# Reworking a Nanobody Against a DUF2635 Domain, One Swap at a Time

The target is a DUF2635 domain-containing protein from Desulfovibrionales.

Target sequence: MAQNTLYLKPAKGRVVRDPRDGKALPEHGKPVLATSYWTRRLRDGDVEKTTAQAVKKAEDALAKIAKEE

Starting nanobody: QVQLQESGGGLVQPGGSLRLSCAASGSTSSINAMGWYRQTPGNQRELVATILSDYRRIYADSLKGRFTISRENAENTVYLQMNSLKPEDTAIYYCKYYSISAAGEITPYWGQGTQVTVSS

This is the structural model for those sequences.
């Protein structure tokens, strides 16, 4: 069975790290697997759901700034 | 409107260190970029460093790794640590803030600048 993907971002003012790579979740979010770890972070209010579209728009804007710099 | 408050500039001897701070307030966005530019008389503003809200860092190619940019997202604040300062680092340092809307529009804002002077 394919595993479910969630798009999660940190709740306002929180720094939340992904245990798989040790990196902080971007403010605009990223895709993660719907594991018990992430489900608990959602339930506890450490992260919030977002969408693939919102993540892409943020990534495109950040990439534009990075390219021009 | 976004307001930028710079601090930490001043007079320092060669080899010294300074830490610049810039706090953004007003109509800030959660997705943004913040950074520092500098300007000497008769020249264009040049990039020093930019840090994105995903913590990706961009430094001017001409820097020798003496400067480090960092940020505190919860407070919309960016920092520039300047070490081993040289007289050629003397300039007005400007904070820049890029607001990124939900639609992906980028709007730049500039601070008023803070003077850094490196001299004996």

The structures here are computed models, and each verdict on binding is also a calculation, drawn from how a structure prediction model rated the interface; nothing was measured.

## 1. Isoleucine 58 to leucine

The predicted binding call for isoleucine 58 to leucine, made on the starting design, is essentially no change. Residues are numbered sequentially along each chain, which puts position 58 in the binder's CDR2. Isoleucine 58 rests against the target's Ala66 and Glu69, and leucine 58 does the same, although the modelled pose shifts. The likely reason for the tie is that the two side chains are equally greasy and similar in size. The starting design remains the running best.

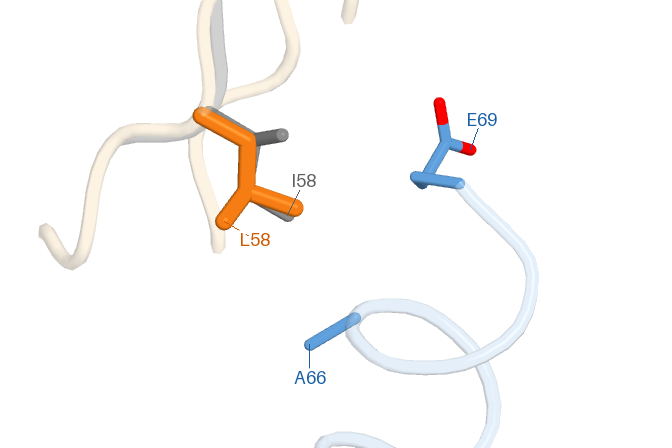
Isoleucine 58 to leucine, with the old side chain in gray, the new one in orange and the target's Ala66 and Glu69 in blue. Throughout, dashed lines are the polar contacts of just the one model drawn; the description keeps to bonds found in a majority of the models.

## 2. Aspartate 54 to isoleucine

Next comes aspartate 54 to isoleucine, also in CDR2. Predicted call: reduced binding. In the starting design, aspartate 54 lies close to the target's Glu59, and two negative charges near each other should repel. Removing one of them looks sensible on paper. With isoleucine, however, the model no longer settles on an arrangement it trusts, so there are no reliable contacts to compare and the reason for the loss stays open. Aspartate 54 is kept.

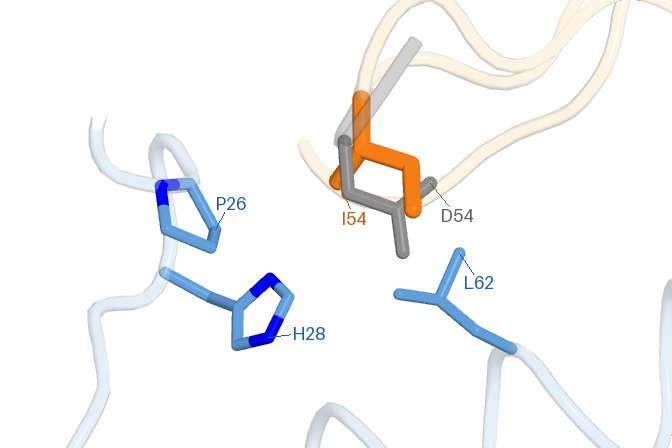
Aspartate 54 to isoleucine, shown with the target's Pro26, His28 and Leu62.

## 3. Threonine 50 to lysine

The lysine 50 form of the binder is predicted to grip the target far more tightly. Threonine 50, in CDR2, hydrogen-bonds to the target's Glu69 and packs against it. Lysine 50 turns to the neighboring residues: its side chain hydrogen-bonds to the backbone of Ile65 and Glu68, forms a salt bridge with Glu68 and packs on Ile65.

The pose shifts too. The binder's Tyr37, Lys96 and Tyr98 all gain polar or charged contacts with Glu68, while Leu47 loses its packing on Glu69 and Asp54 is no longer near Glu59. A plausible reason for the gain is that a positive side chain suits this acidic end of the target. Lysine 50 is carried forward in the new running best.

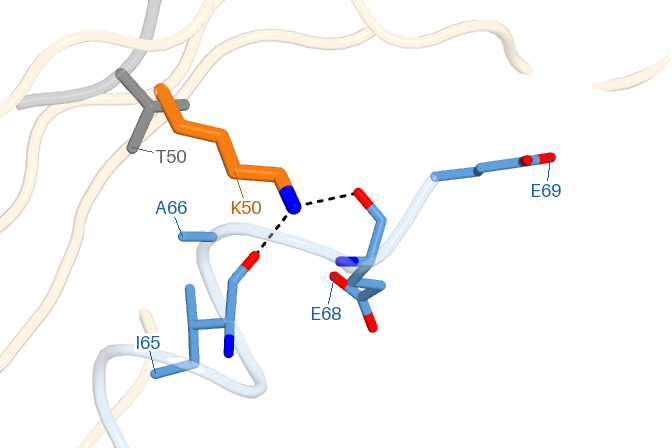
Threonine 50 to lysine, shown with the target's Ile65, Ala66, Glu68 and Glu69.

## 4. Leucine 52 to arginine

Under leucine 52 to arginine, predicted binding to the target is far worse. This CDR2 leucine packs on the target's Leu62, one greasy side chain against another. Arginine 52 still reaches Leu62, but the model loses three contacts with the target's Glu68: the hydrogen bond from Tyr37 and the salt bridges from Lys50 and Lys96. The likely problem is a charged group placed against a nonpolar partner. The running best keeps leucine 52.

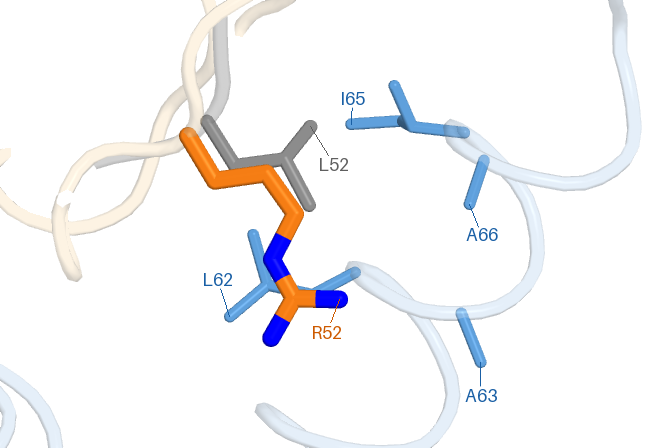
Leucine 52 to arginine, shown with the target's Leu62, Ala63, Ile65 and Ala66.

## 5. Asparagine 32 to leucine

The leucine 32 variant's predicted grip on the target is far tighter than before. In CDR1, asparagine 32 makes only marginal contact with the target's Leu62. Leucine 32 packs on Ala58, Leu62 and Ile65, and this match between nonpolar surfaces probably drives the gain.

Other contacts rearrange. Binder Ser53 now pairs backbone to backbone with the target's Glu27 and hydrogen-bonds to His28, and Tyr55 hydrogen-bonds to Glu27. In exchange, Ile31 leaves His28, Ile100 leaves Ala61 and Lys50 gives up its salt bridge with Glu68. Leucine 32 joins lysine 50 in the new running best.

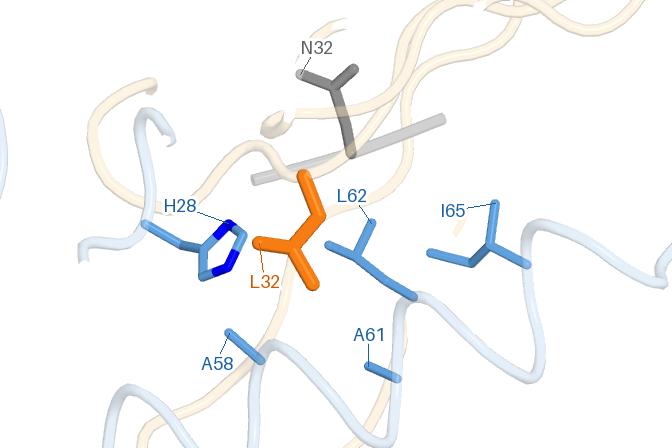
Asparagine 32 to leucine, shown with the target's His28, Ala58, Ala61, Leu62 and Ile65.

## 6. Alanine 102 to isoleucine

The binding call for alanine 102 to isoleucine is a predicted tie. Position 102 is in CDR3, where the binder's backbone, not its side chain, hydrogen-bonds to the target's Lys57. That bond survives the swap. Binder Arg71 also comes to pack on Glu27, with no clear benefit. The larger side chain makes no target contact of its own, which probably explains the flat result. Alanine 102 stays.

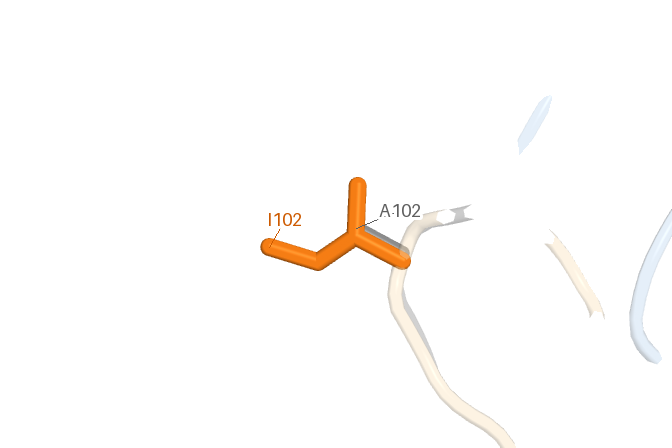
Alanine 102 to isoleucine, where no target residue is close enough to be drawn.

## 7. Alanine 33 to threonine

Now consider alanine 33 to threonine, in CDR1. Predicted call: reduced binding. Both side chains pack on the target's Ile65. With threonine, Leu47 gains packing on Glu69 and Arg71 gains a salt bridge with Glu27, while Tyr98 loses its packing on Glu68. Counting contacts would therefore not predict a loss. One possible reason is that threonine brings a polar group to a nonpolar spot beside Ile65. The running best keeps alanine 33.

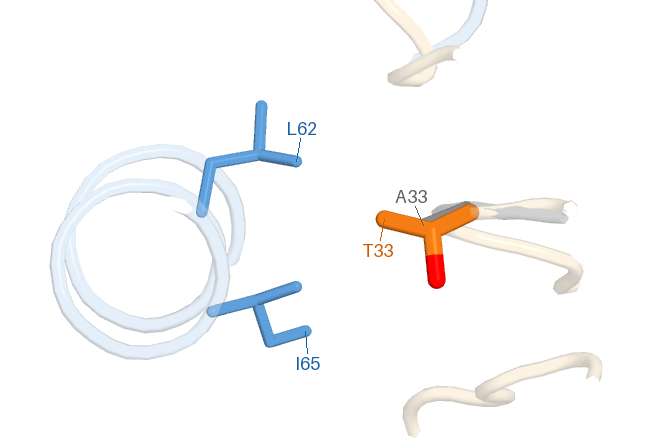
Alanine 33 to threonine, shown with the target's Leu62 and Ile65.

## 8. Alanine 102 to tyrosine

The tyrosine 102 form of the binder is predicted to grip the target about as tightly as the running best. This is the CDR3 position where isoleucine was tried earlier, now with a large aromatic side chain. Again the binder's backbone keeps its hydrogen bond to the target's Lys57, and again the new side chain adds no contact. It probably points away from the target, so its size matters little. Alanine 102 stays.

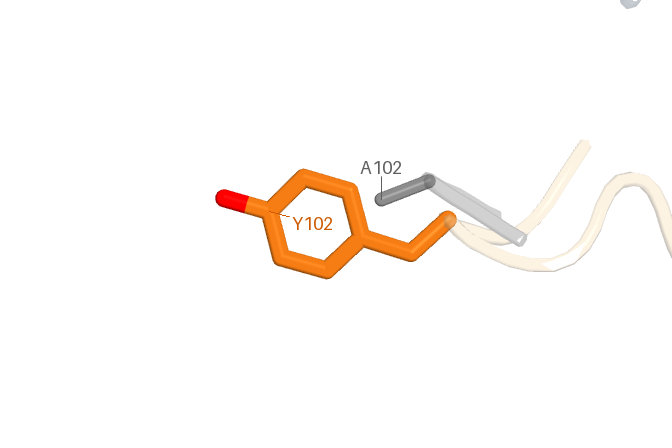
Alanine 102 to tyrosine, where no target residue is close enough to be drawn.

## 9. Methionine 34 to arginine

Under methionine 34 to arginine, predicted binding to the target is better. Methionine 34, in CDR1, has no steady contact with the target. Arginine 34 forms a salt bridge with Glu27, and binder Arg71 forms another with the same residue. Tyr55 changes partners, giving up its hydrogen bond to Glu27 for one to the backbone of Leu25. The simplest explanation is charge: a positive side chain now meets a negative one. Arginine 34 joins lysine 50 and leucine 32 in the new running best.

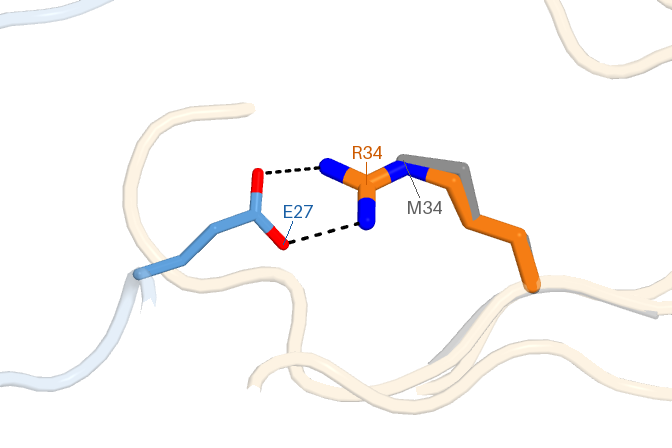
Methionine 34 to arginine, shown with the target's Glu27.

## 10. Alanine 102 to glutamate

The glutamate 102 variant's predicted grip on the target is neither clearly tighter nor clearly looser than before. A negative charge in this part of CDR3 might be expected to attract the target's Lys57. In the model, though, the only contact between them is still the hydrogen bond from the binder's backbone, and the glutamate side chain forms no salt bridge. That probably explains the tie. Alanine 102 stays.

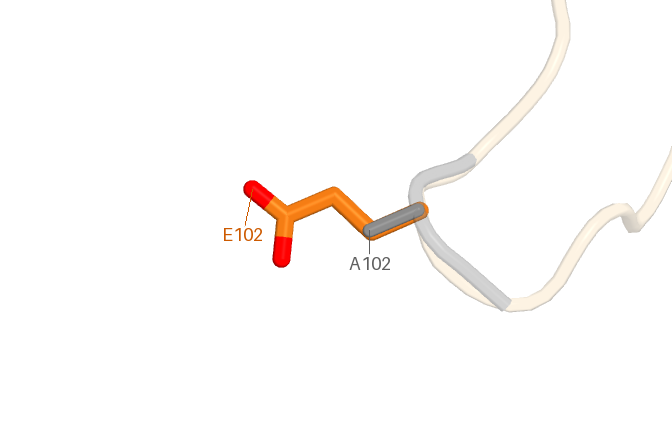
Alanine 102 to glutamate, where no target residue is close enough to be drawn.

## 11. Alanine 103 to threonine

The binding call for alanine 103 to threonine is predicted to be level with the running best. One step further along CDR3, alanine 103 only grazes the target's Lys57. Threonine 103 does likewise, and no other contact changes. With so little contact at this position, a small polar side chain probably has nothing to work with. Alanine 103 stays.

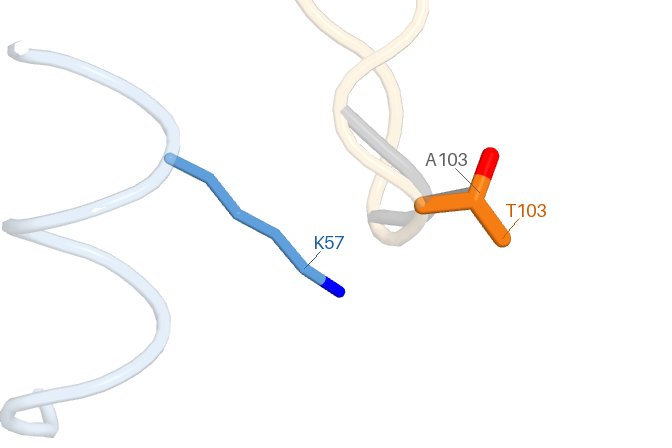
Alanine 103 to threonine, shown with the target's Lys57.

## 12. Tyrosine 98 to lysine

Turn to tyrosine 98 to lysine, also in CDR3. Predicted call: about the same binding. Tyrosine 98 packs on the target's Ile65 and Glu68 and hydrogen-bonds to Glu68. Lysine 98 keeps the packing on Ile65 and forms a salt bridge with Glu68.

Meanwhile, Tyr37 and Lys96 lose their own contacts with Glu68, and Ile106 no longer packs on Lys64. The new charge pair may simply replace what its neighbors give up. Tyrosine 98 stays.

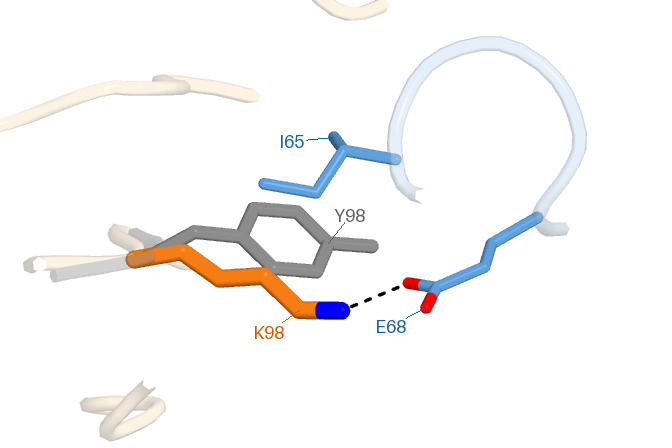
Tyrosine 98 to lysine, shown with the target's Ile65 and Glu68.

## 13. Isoleucine 31 to leucine

The leucine 31 form of the binder is predicted to hold the target about as tightly as before. In the running best, isoleucine 31 of CDR1 has only a marginal contact with the target's Glu27, and leucine 31 has the same. Exchanging one greasy side chain for another of equal size at the edge of the contact probably changes very little. Isoleucine 31 stays.

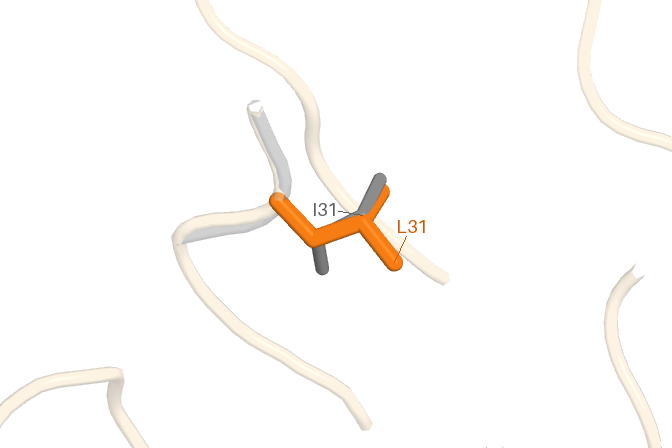
Isoleucine 31 to leucine, where no target residue is close enough to be drawn.

## 14. Arginine 34 to asparagine

Under arginine 34 to asparagine, predicted binding to the target is worse. This design revisits the CDR1 position that now carries arginine. Asparagine 34 is polar but uncharged, and it has no steady contact with the target, so the salt bridge with Glu27 disappears. Tyr55 also loses its hydrogen bond to the backbone of Leu25. Binder Asn73 gains a hydrogen bond to Glu27, but this does not make up the difference. The missing positive charge is the likely cause. Arginine 34 stays.

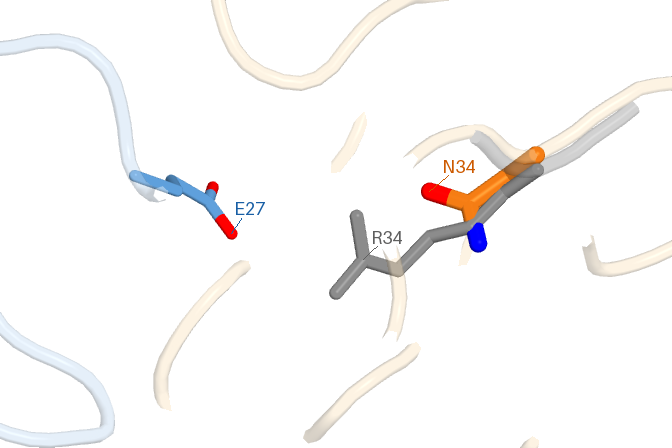
Arginine 34 to asparagine, shown with the target's Glu27.

## 15. Serine 29 to threonine

The threonine 29 variant's predicted grip on the target is much the same as before. Serine 29, in CDR1, comes only marginally near the target's Lys9, and threonine 29 has no steady contact at all. Losing so slight a touch probably costs nothing noticeable. Serine 29 stays.

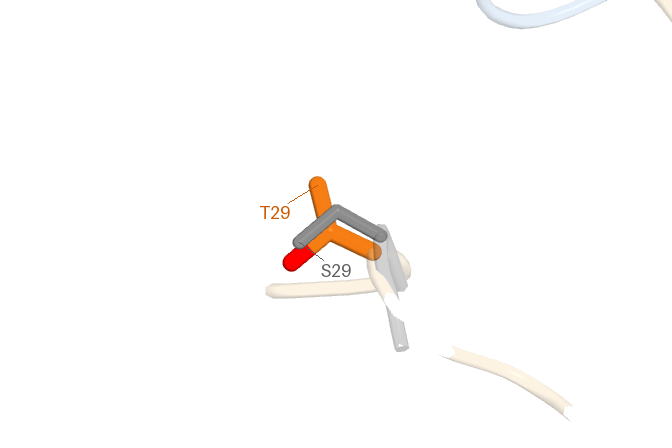
Serine 29 to threonine, where no target residue is close enough to be drawn.

## 16. Serine 53 to asparagine

The binding call for serine 53 to asparagine is a predicted loss. In CDR2, serine 53 pairs backbone to backbone with the target's Glu27, packs on it and hydrogen-bonds to His28. Asparagine 53 keeps both contacts with Glu27 but loses the bond to His28.

Nearby, Tyr55 loses its hydrogen bond to the backbone of Leu25 and its packing on Glu27, while Ile100 gains packing on Ala61. The bulkier asparagine may fit less well here. Serine 53 stays.

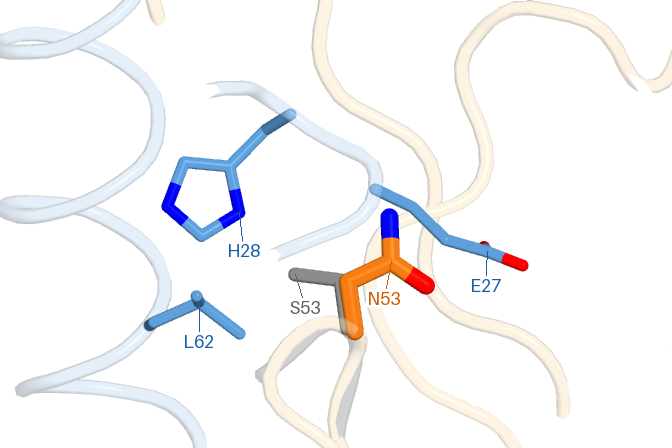
Serine 53 to asparagine, shown with the target's Glu27, His28 and Leu62.

## 17. Alanine 103 to valine

Back in CDR3, look at alanine 103 to valine. Predicted call: no real change in binding. Valine tests a greasy side chain where threonine tested a polar one. Like both alanine and threonine, it only grazes the target's Lys57. The position probably sits too far out for either kind of side chain to matter. Alanine 103 stays.

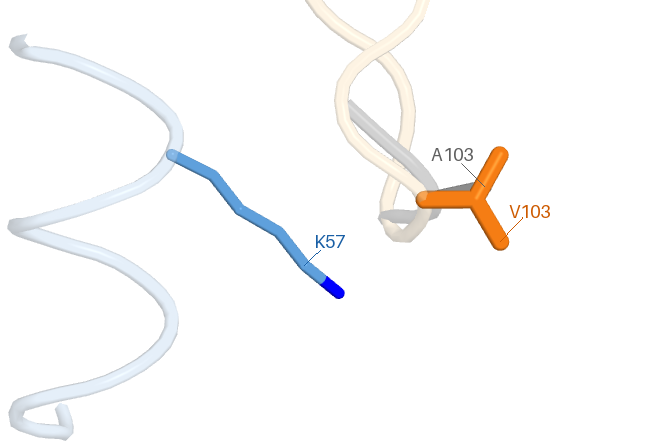
Alanine 103 to valine, shown with the target's Lys57.

## 18. Isoleucine 31 to valine

The valine 31 form of the binder is predicted to grip the target about as tightly as the running best. Valine is slightly smaller than isoleucine and just as nonpolar, and its contact with the target's Glu27 is equally marginal. As with leucine at this CDR1 position, there is probably too little contact for the change to register. Isoleucine 31 stays.

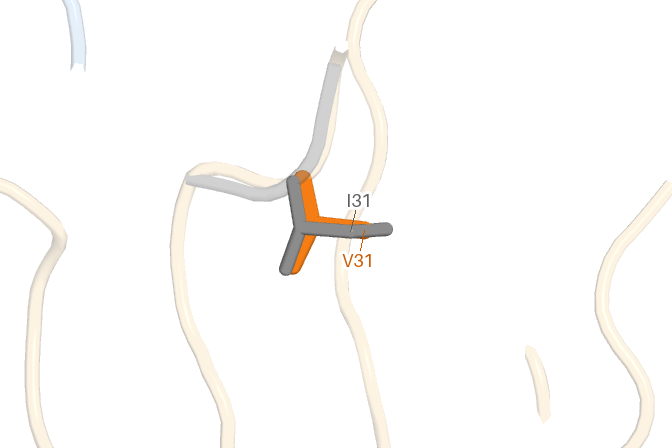
Isoleucine 31 to valine, where no target residue is close enough to be drawn.

## 19. Tyrosine 98 to phenylalanine

Under tyrosine 98 to phenylalanine, predicted binding to the target is about the same. Phenylalanine lacks tyrosine's hydroxyl group, so the hydrogen bond to the target's Glu68 goes, but the aromatic ring still packs on Ile65 and Glu68. Lys50 also picks up packing on Ala66. The kept packing probably accounts for most of the tie. Tyrosine 98 stays.

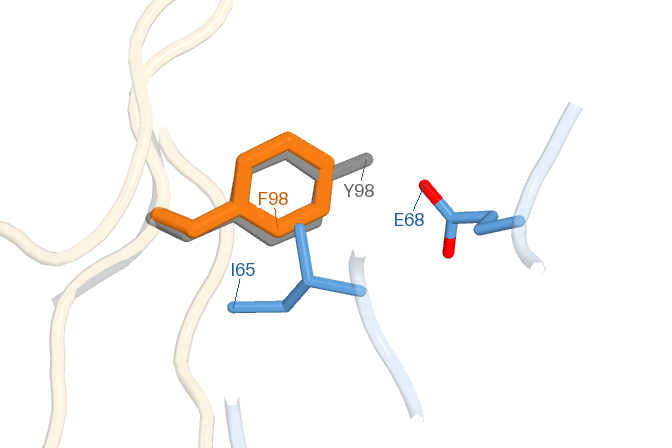
Tyrosine 98 to phenylalanine, shown with the target's Ile65 and Glu68.

## The best design

The overall best is the design from the ninth trial, which carries lysine 50, leucine 32 and arginine 34. It is predicted to bind far better than the starting nanobody, and the model is confident in its interface.

Final nanobody: QVQLQESGGGLVQPGGSLRLSCAASGSTSSILARGWYRQTPGNQRELVAKILSDYRRIYADSLKGRFTISRENAENTVYLQMNSLKPEDTAIYYCKYYSISAAGEITPYWGQGTQVTVSS

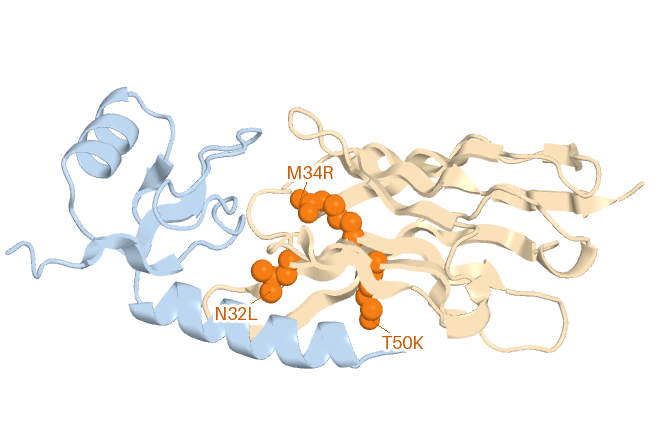
The whole final complex, with the target in pale blue, the binder in pale orange and the side chains that differ from the start as orange spheres.

## What this target wants from a binder

The predictions favor a binder that sets greasy side chains against the target's nonpolar helical face and positive ones against its acidic residues.

The greasy center lies around the target's Ala58, Leu62 and Ile65. Leucine suits position 32, where it far outranks asparagine, and position 52, where arginine is heavily penalized. Position 33 favors small, nonpolar alanine over threonine.

Positive charge pays where it has an acidic partner. Lysine 50 brings a large predicted gain at the Glu68 end; in the final model it holds on through the backbone of Ile65 and Glu68, with no salt bridge. Arginine 34 pairs with Glu27 and outranks both methionine and asparagine there. Serine 53 is also worth keeping, since asparagine loses the bond to His28.

Some positions are forgiving. Tyrosine, phenylalanine and lysine rank alike at 98, where all three pack on Ile65. Swaps at 29, 31, 102 and 103 change little, so they offer little leverage. Leucine also matches isoleucine at 58, though that was tested only in the starting design.

The main things to avoid are a charged side chain against Leu62 and a polar one beside Ile65. Isoleucine at 54 is also disfavored, for reasons the model leaves unclear.